The target is a bacterial DUF4258 domain-containing protein.

Target sequence: MQVTKHAKERMKERCGLNDKSSERLAKIAYEKGLRHGDLTGNLKKWVDKQYFYNRQANQVRLYGDKAYIFHNQKLITVIQIPHNLVKEVVRISKKGIGVGC

Starting nanobody, numbered sequentially along the chain: QVQLQESGGGLVQAGGSLRLSCAASGNILSSYFVGWYRQAPGKEREFVAGIYGRGTFYADSVKGRFTISRDNAKNTVYLQMNSLKPEDTAVYYCAAHDPNEEKEYWGQGTQVTVSS

This is the structural model for those sequences.
């Protein structure tokens, strides 16, 4: 899983992960995270807003309390989901949120 | 090729209003992320307002003062700017993109200058 320099910095800042651990978590999020099509309501609106700030993005995954923003299979950045919307991620997941960072 | 053309910029007094238009040469604005971005001298380009489907989106600095809308029949997106402040002075760019097509389109920009 490719991770940009910017995304590595964000993963270290927000998750305390080195480059190898960042690549593993990005792959897990890509495979197991909620997709755009899984989202409704205020959570979908918030995710749609992120596309205006990350115009290269063409895939998103919600995993744990973070949004992982991808171009194809390359992680561009990681964004903290607003605390009031994390409950919606858990509700949609039904299996609980996996171990994000 | 889709071309975007901005219009409606100009000089206005603080507290005044302007309406920007972004006309597209193709019928894409109803299905794309369409947004207004601005760049003041010496600053990075920043998001102002966007429209996607029935959703409208605003930067915090303009919320309540600016309104984005779309007229699909005219293939045009508008930015109504009210209660303008000197800090709104910038070149305003219209951009449209569809992440699935991996393409984005930009207009040439229109200058907005707000004097005190």
């Amino acid at each position: 899983m490719q991770v940009t320099k910017h995304a590595k910095e964000r993963m270290k800042e927000r998750c305390g992960l080195n480059d190898k651990s960042s690549e593993r978590l990005a792959k897990i999020a890509y495979e197991k995270g909620l997709r755009h099509g899984d989202l409704t309501g205020n959570l979908k609106k918030w995710v749609d807003k992120q596309y205006f700030y990350n115009r290269q993005a063409n895939q998103v995954r919600l995993y744990g309390d973070k949004a992982y923003i991808f171009h194809n299979q390359k992680l561009i950045t990681v964004i903290q989901i607003p605390h009031n919307l994390v409950k919606e991620v858990v509700r949609i997941s039904k299996k609980g949120i996996g171990v994000g960072c | 090729q889709v071309q975007l053309q901005e219009s409606g910029g100009g000089l206005v007094q603080a507290g005044g209003s302007l309406r920007l238009s972004c006309a597209a040469s193709g019928n894409i604005l109803s299905s794309y992320f369409v947004g207004w971005y601005r760049q003041a001298p010496g600053k990075e380009r920043e998001f102002v307002a966007g429209i996607y489907g029935r959703g409208t989106f605003y930067a915090d600095s303009v919320k309540g003062r600016f309104t984005i809308s779309r007229d699909n029949a005219k293939n045009t997106v508008y930015l109504q700017m009210n209660s303008l402040k000197p800090e709104d002075t910038a070149v305003y760019y219209c951009a449209a993109h569809d992440p699935n097509e991996e393409k984005e389109y930009w207009g040439q920009g229109t200058q907005v200058t707000v004097s005190s």

All structures and outcomes here are computed predictions, with nothing measured in the lab.

The first trial combines Y52R in CDR2 with H97R and K103F in CDR3. The binder's Y52 rests on target D48, H97 hydrogen-bonds to the backbone of target Y51 and lies against R55, and K103 has no lasting contact. The variant scores below the starting design. R52 forms a salt bridge with D48 but sits near the like-charged target K44, R97 bonds to the backbone of Y51, R55 and A57, and F103 finds no partner. Binder P99 loses target N58. The cost cannot be assigned to any one substitution.

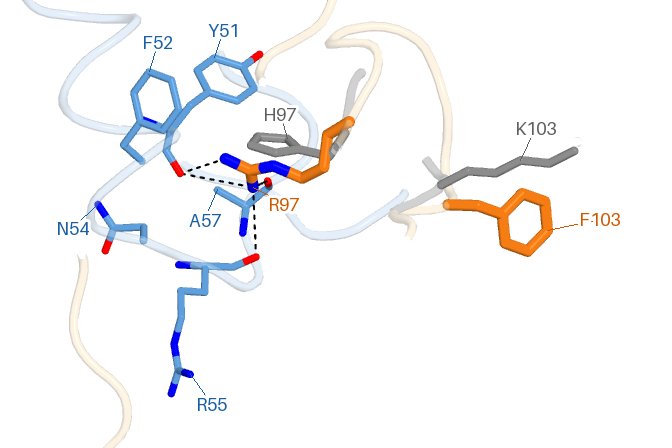
H97R and K103F near target Y51, R55 and A57, with the old binder laid onto the new pose, old side chains gray, new ones orange and target residues blue. Dashes in these pictures mark polar contacts in a single prediction; some don't hold up in repeat predictions, and the text doesn't count them.

Trial 2 makes F57W in CDR2, where the phenylalanine lies against target K45, D48, K49 and F52. This scores below the starting design. Tryptophan keeps all four neighbours and adds a hydrogen bond to the K45 backbone, but binder H97 loses its bond to Y51 and P99 leaves N58. In this setting, the larger ring may shift the binder at the expense of CDR3.

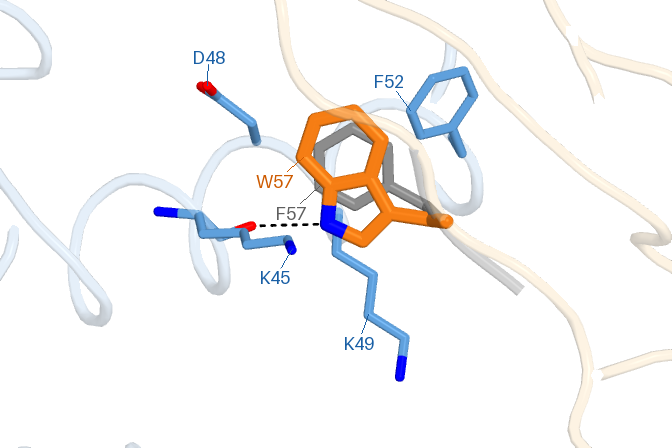
F57W beside target K45, D48, K49 and F52.

Trial 3 tests H97K, replacing the histidine that bonds to the target's Y51 backbone and touches R55. It scores above the starting design and becomes the best design so far. Lysine hydrogen-bonds to the backbone of Y51, N54, R55 and A57, where a target helix gives way to a loop. Its flexible chain and compact, charged amine probably suit a cluster of carbonyl oxygens. Binder F33 and Y52 also gain target H36, and framework R45 meets R55, although some CDR3 contacts go, including the salt bridge from E104 to R55.

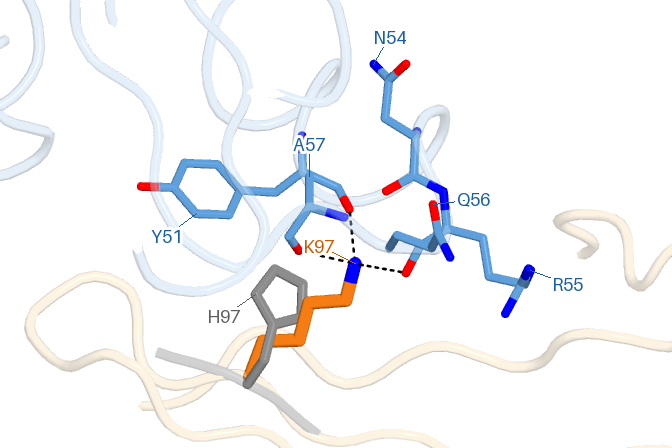
H97K among target Y51, N54, R55 and A57, with the old binder laid onto the new pose.

In trial 4, CDR3 receives K97R, E101R and E104D. K97 holds its four backbone partners, E101 bonds through its own backbone to target Q59, and E104 grazes Q56, N58 and H71. The result scores below the best design so far. R97 bonds only to Y51 and R55, while R101 and D104 scarcely reach the target, and binder E102 loses a hydrogen bond to target Y30. The thinner polar network may be responsible, though no substitution is isolated.

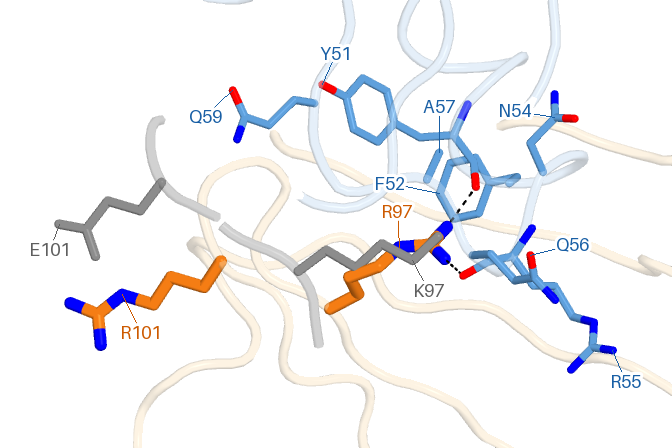
K97R and E101R near target Y51, R55, A57 and Q59.

Trial 5 brings together F33R in CDR1, G50N in CDR2, and P99I and E102I in CDR3. F33 sits against target H36, D48, Y51 and F52, G50 brushes F52, P99 touches H36, and E102 bonds to Y30 and contacts Q59 and N72. The variant scores far below the best design so far. It cannot be placed reliably on the target, so its contacts are unknown. Putting a charge where an aromatic ring was nestled is one plausible cause among several.

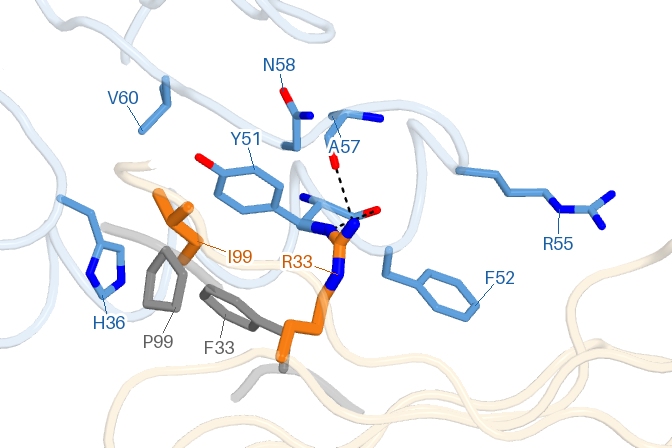
F33R and P99I with target H36, Y51, F52 and N58.

Trial 6 applies K97Q, D98T and E101T to CDR3. Beside the well-connected K97, D98 lightly touches target N58 and Q59, and E101 has its backbone bond to Q59. Together they score far below the best design so far. Q97 retains only the bond to A57, T98 has no persistent contact, and T101 bonds through its backbone to N58. A shorter, neutral amide is probably a poor stand-in for the lysine amine, although the threonines may contribute.

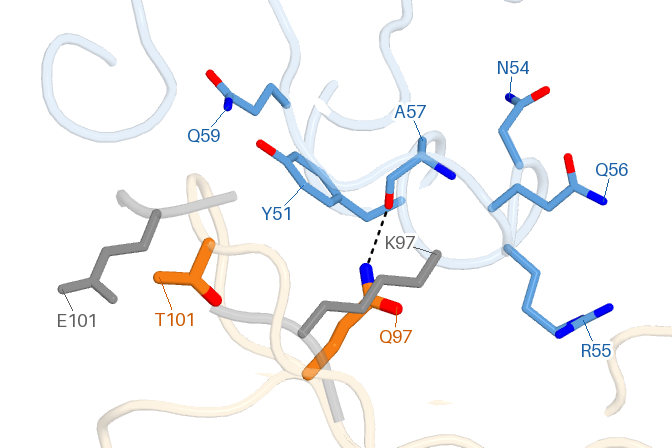
K97Q and E101T near target Y51, N54, A57 and Q59.

Trial 7 isolates K97R, exchanging the lysine that bonds to four target backbone positions for another cation. It scores about level with the best design so far, which is retained. Arginine bonds to Y51 and A57 and leans on R55. Binder E104 regains its salt bridge to R55, perhaps offsetting the lost bonds and the loss of contacts such as binder F33 with target H36.

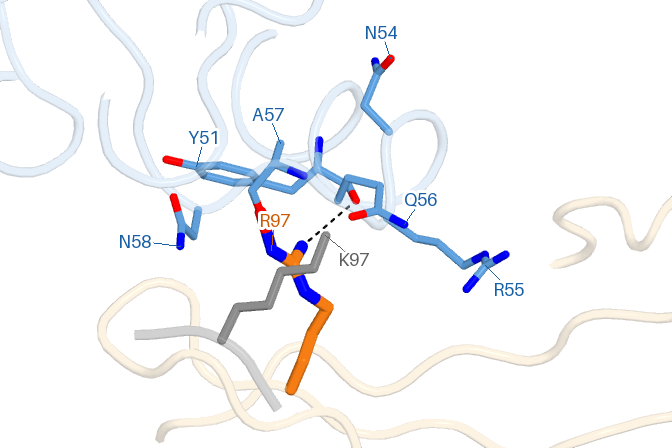
K97R beside target Y51, N54, R55 and A57.

K103F is tested alone in trial 8, at a CDR3 lysine that only skims target N58. The change scores below the best design so far. Phenylalanine makes only glancing contact with N58 and N72, and binder E102 gains a backbone bond to N58. These contacts do not explain the decline.

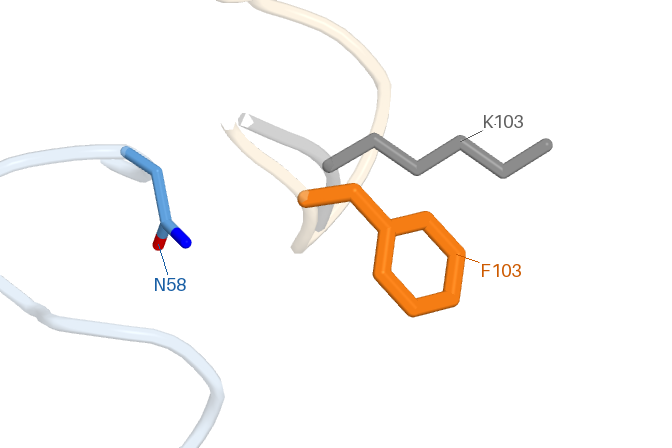
K103F near target N58.

Trial 9 combines F33Y, G50Y and E101G, altering the ring that meets target H36, D48, Y51 and F52, the glycine at the edge of F52, and the glutamate whose backbone bonds to Q59. This design scores far below the best design so far, and no dependable binding pose emerges. As in trial 5, positions 33 and 50 change together. A tyrosine in place of glycine could crowd F52, but that remains an inference.

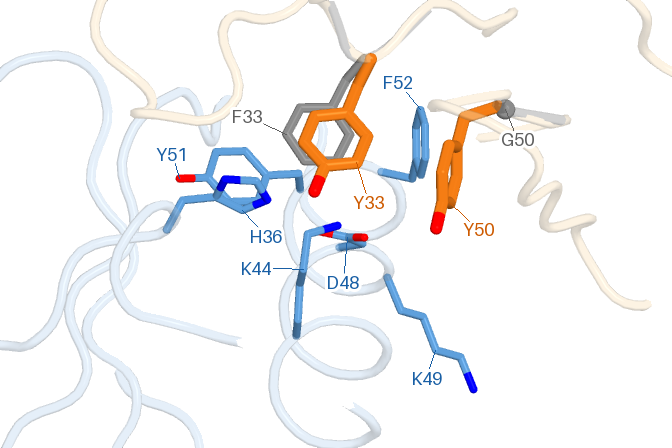
F33Y and G50Y near target H36, D48, Y51 and F52, with the variant laid onto the earlier design's pose.

Trial 10 makes F33H, Y52V, F57W and K97F. The three original aromatic residues all touch target D48 and F52, and K97 supplies the backbone bonds. The combination scores below the best design so far. H33 hydrogen-bonds to D48, V52 touches only D48, and W57 covers K45, K49 and F52. F97 rests on Y51 and N58 but cannot donate side-chain hydrogen bonds. Framework Y37 also loses target F52 and R55. New salt bridges, from binder E44 to target R55 and from binder E102 to target R61, apparently do not compensate.

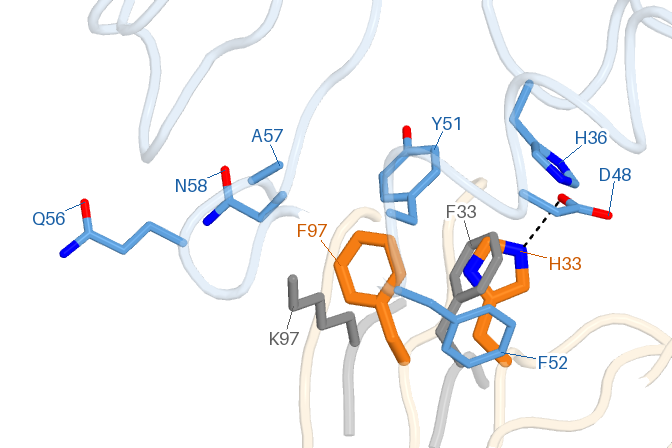
F33H and K97F among target D48, Y51, F52 and N58.

Trial 11 returns to F57W, now with K97 present and the phenylalanine touching target D48, K49 and F52. It scores roughly even with the best design so far and is not kept. Tryptophan meets the same three residues, so the extra ring area seems to add little. The contrast with trial 2 suggests that its effect depends on the rest of the binder.

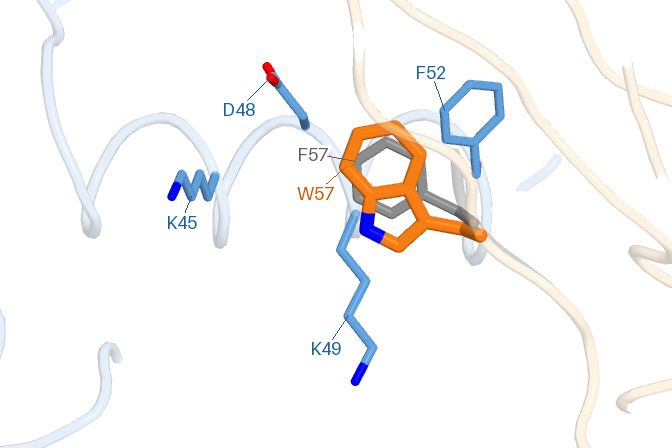
F57W against target D48, K49 and F52.

Trial 12 joins Y52R, F57W and Y58P in CDR2 with N100I in CDR3. Y52 contacts target H36, D48 and F52, F57 contacts D48, K49 and F52, Y58 bonds through its backbone to Y53, and N100 grazes G37 and Q59. The variant scores above the best design so far, and all four substitutions are carried forward. R52 keeps the tyrosine's neighbours and adds a salt bridge to D48, despite the nearby target K44. W57 and P58 preserve the earlier contacts, while I100 has no stable partner. Binder E102 trades target Y30 and N72 for bonds to R35 and Q59. The D48 salt bridge is a plausible contributor, but it also appears in trial 1, so it does not ensure a gain.

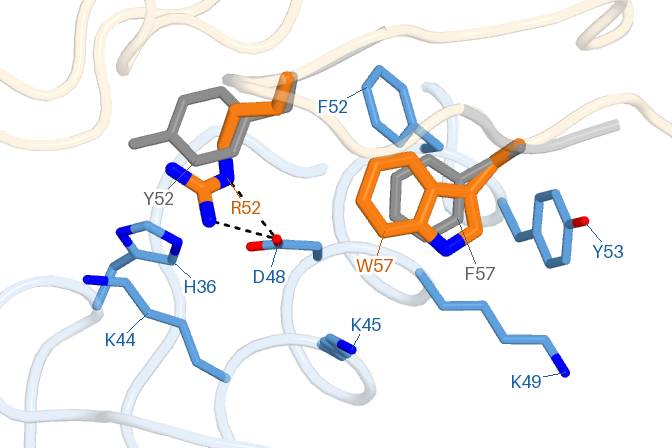
Y52R and F57W beside target H36, K44, D48, K49 and F52.

Trial 13 introduces Y32F in CDR1, P58Y in CDR2 and E101K in CDR3. Of the old residues, only P58 has a regular contact, its backbone bond to target Y53. The new design scores above the best design so far and takes its place. Y58 keeps that bond, F32 and K101 form no lasting contacts, and binder R45 loses a backbone bond to target R55. The contacts offer no explanation for the improvement.

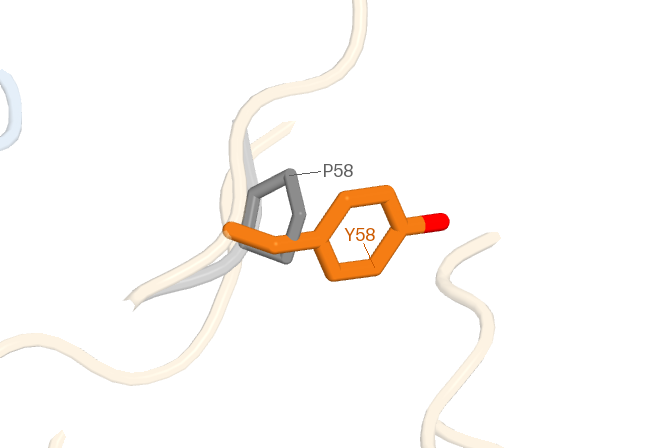
P58Y, with no target residue close enough to be drawn.

Trial 14 makes K97R on this background, where lysine still bonds to the backbone of target Y51, N54, R55 and A57. It scores far below the best design so far. Arginine keeps three of these partners but loses N54, and binder E102 loses its bond to Q59. The broad, flat guanidinium may fit the site less closely than an amine, though trial 7 shows that the cost depends on the surrounding sequence.

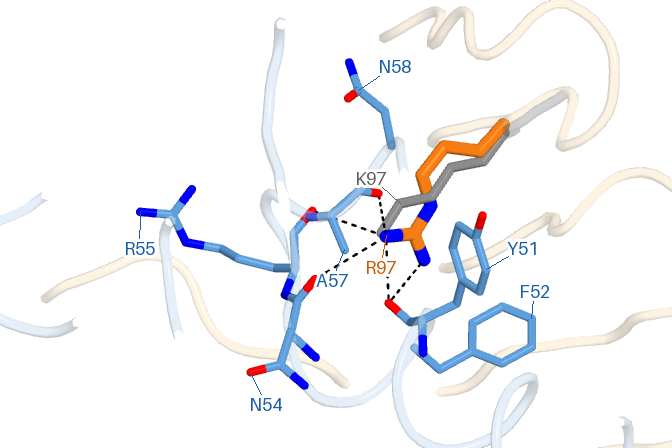
K97R near target Y51, N54, R55 and A57.

Trial 15 tests G50D alone, at the glycine that just brushes target F52. The outcome is a score far below the best design so far. Aspartate finds no steady partner, binder F33 loses H36 and F52, and Y37 loses its bond to the F52 backbone. A charged side chain here probably disturbs the seating of F52. All three variants that replace G50 fare very poorly, consistent with a need for empty space.

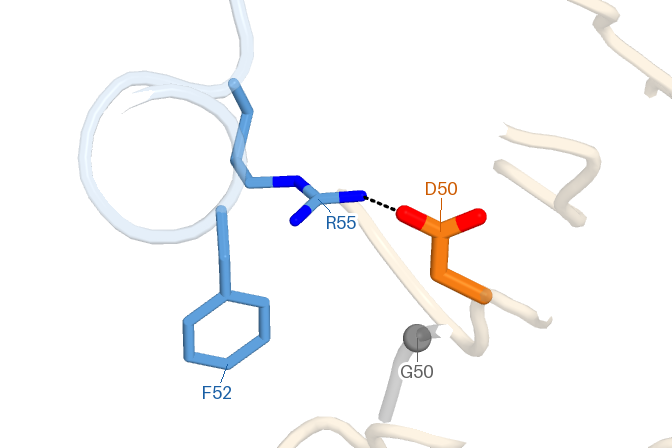
G50D with target F52 and R55.

Trial 16 combines F33Y, A59V and K97T. F33 lies against target H36, D48, Y51 and F52, A59 in CDR2 lightly touches Y53, and K97 makes its usual backbone bonds. The variant scores far below the best design so far. Y33 gains a hydrogen bond to D48 but loses H36, V59 has no regular contact, and T97 merely touches Y51 and N58. Framework W106 also leaves target R55. Losing the lysine's bonds is a likely cause, though not an isolated one.

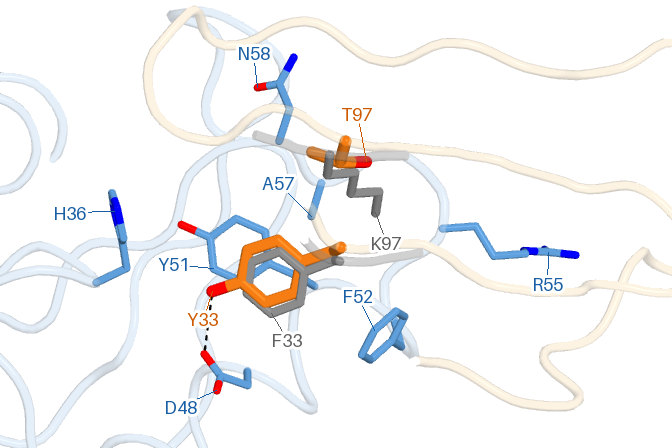
F33Y and K97T among target H36, D48, Y51, F52 and N58.

The best design overall comes from trial 13 and carries Y32F, Y52R, F57W, H97K, N100I and E101K. It scores far above the start, with a confidently predicted interface.

Final sequence: QVQLQESGGGLVQAGGSLRLSCAASGNILSSFFVGWYRQAPGKEREFVAGIRGRGTWYADSVKGRFTISRDNAKNTVYLQMNSLKPEDTAVYYCAAKDPIKEKEYWGQGTQVTVSS

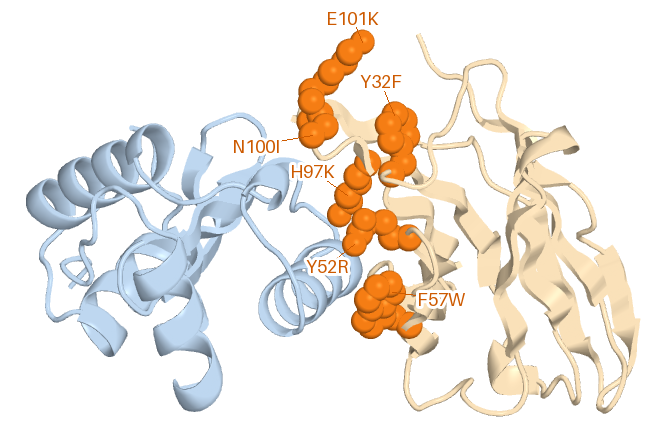
The final complex, with the target pale blue, the binder pale orange and side chains that differ from the start as orange spheres.

The predictions favor a binder that surrounds the target's helical patch at D48, Y51 and F52 with aromatic rings from F33, F47 and position 57, where phenylalanine or tryptophan can serve. They favor lysine at 97, bonded to the backbone of target Y51, N54, R55 and A57, the only substitution that helps when tested alone. Arginine at 52 can pair with target D48, though its separate benefit is unproven. Framework Y37, R45 and W106 cradle target R55, the backbone at 58 bonds to target Y53, and binder E102 engages Q59 and R61. The predictions argue against adding a side chain at G50, placing phenylalanine at 103, or exchanging K97 for a neutral residue, and even arginine there is unreliable. Replacing F33 never accompanies a gain, although it is only tried alongside other changes.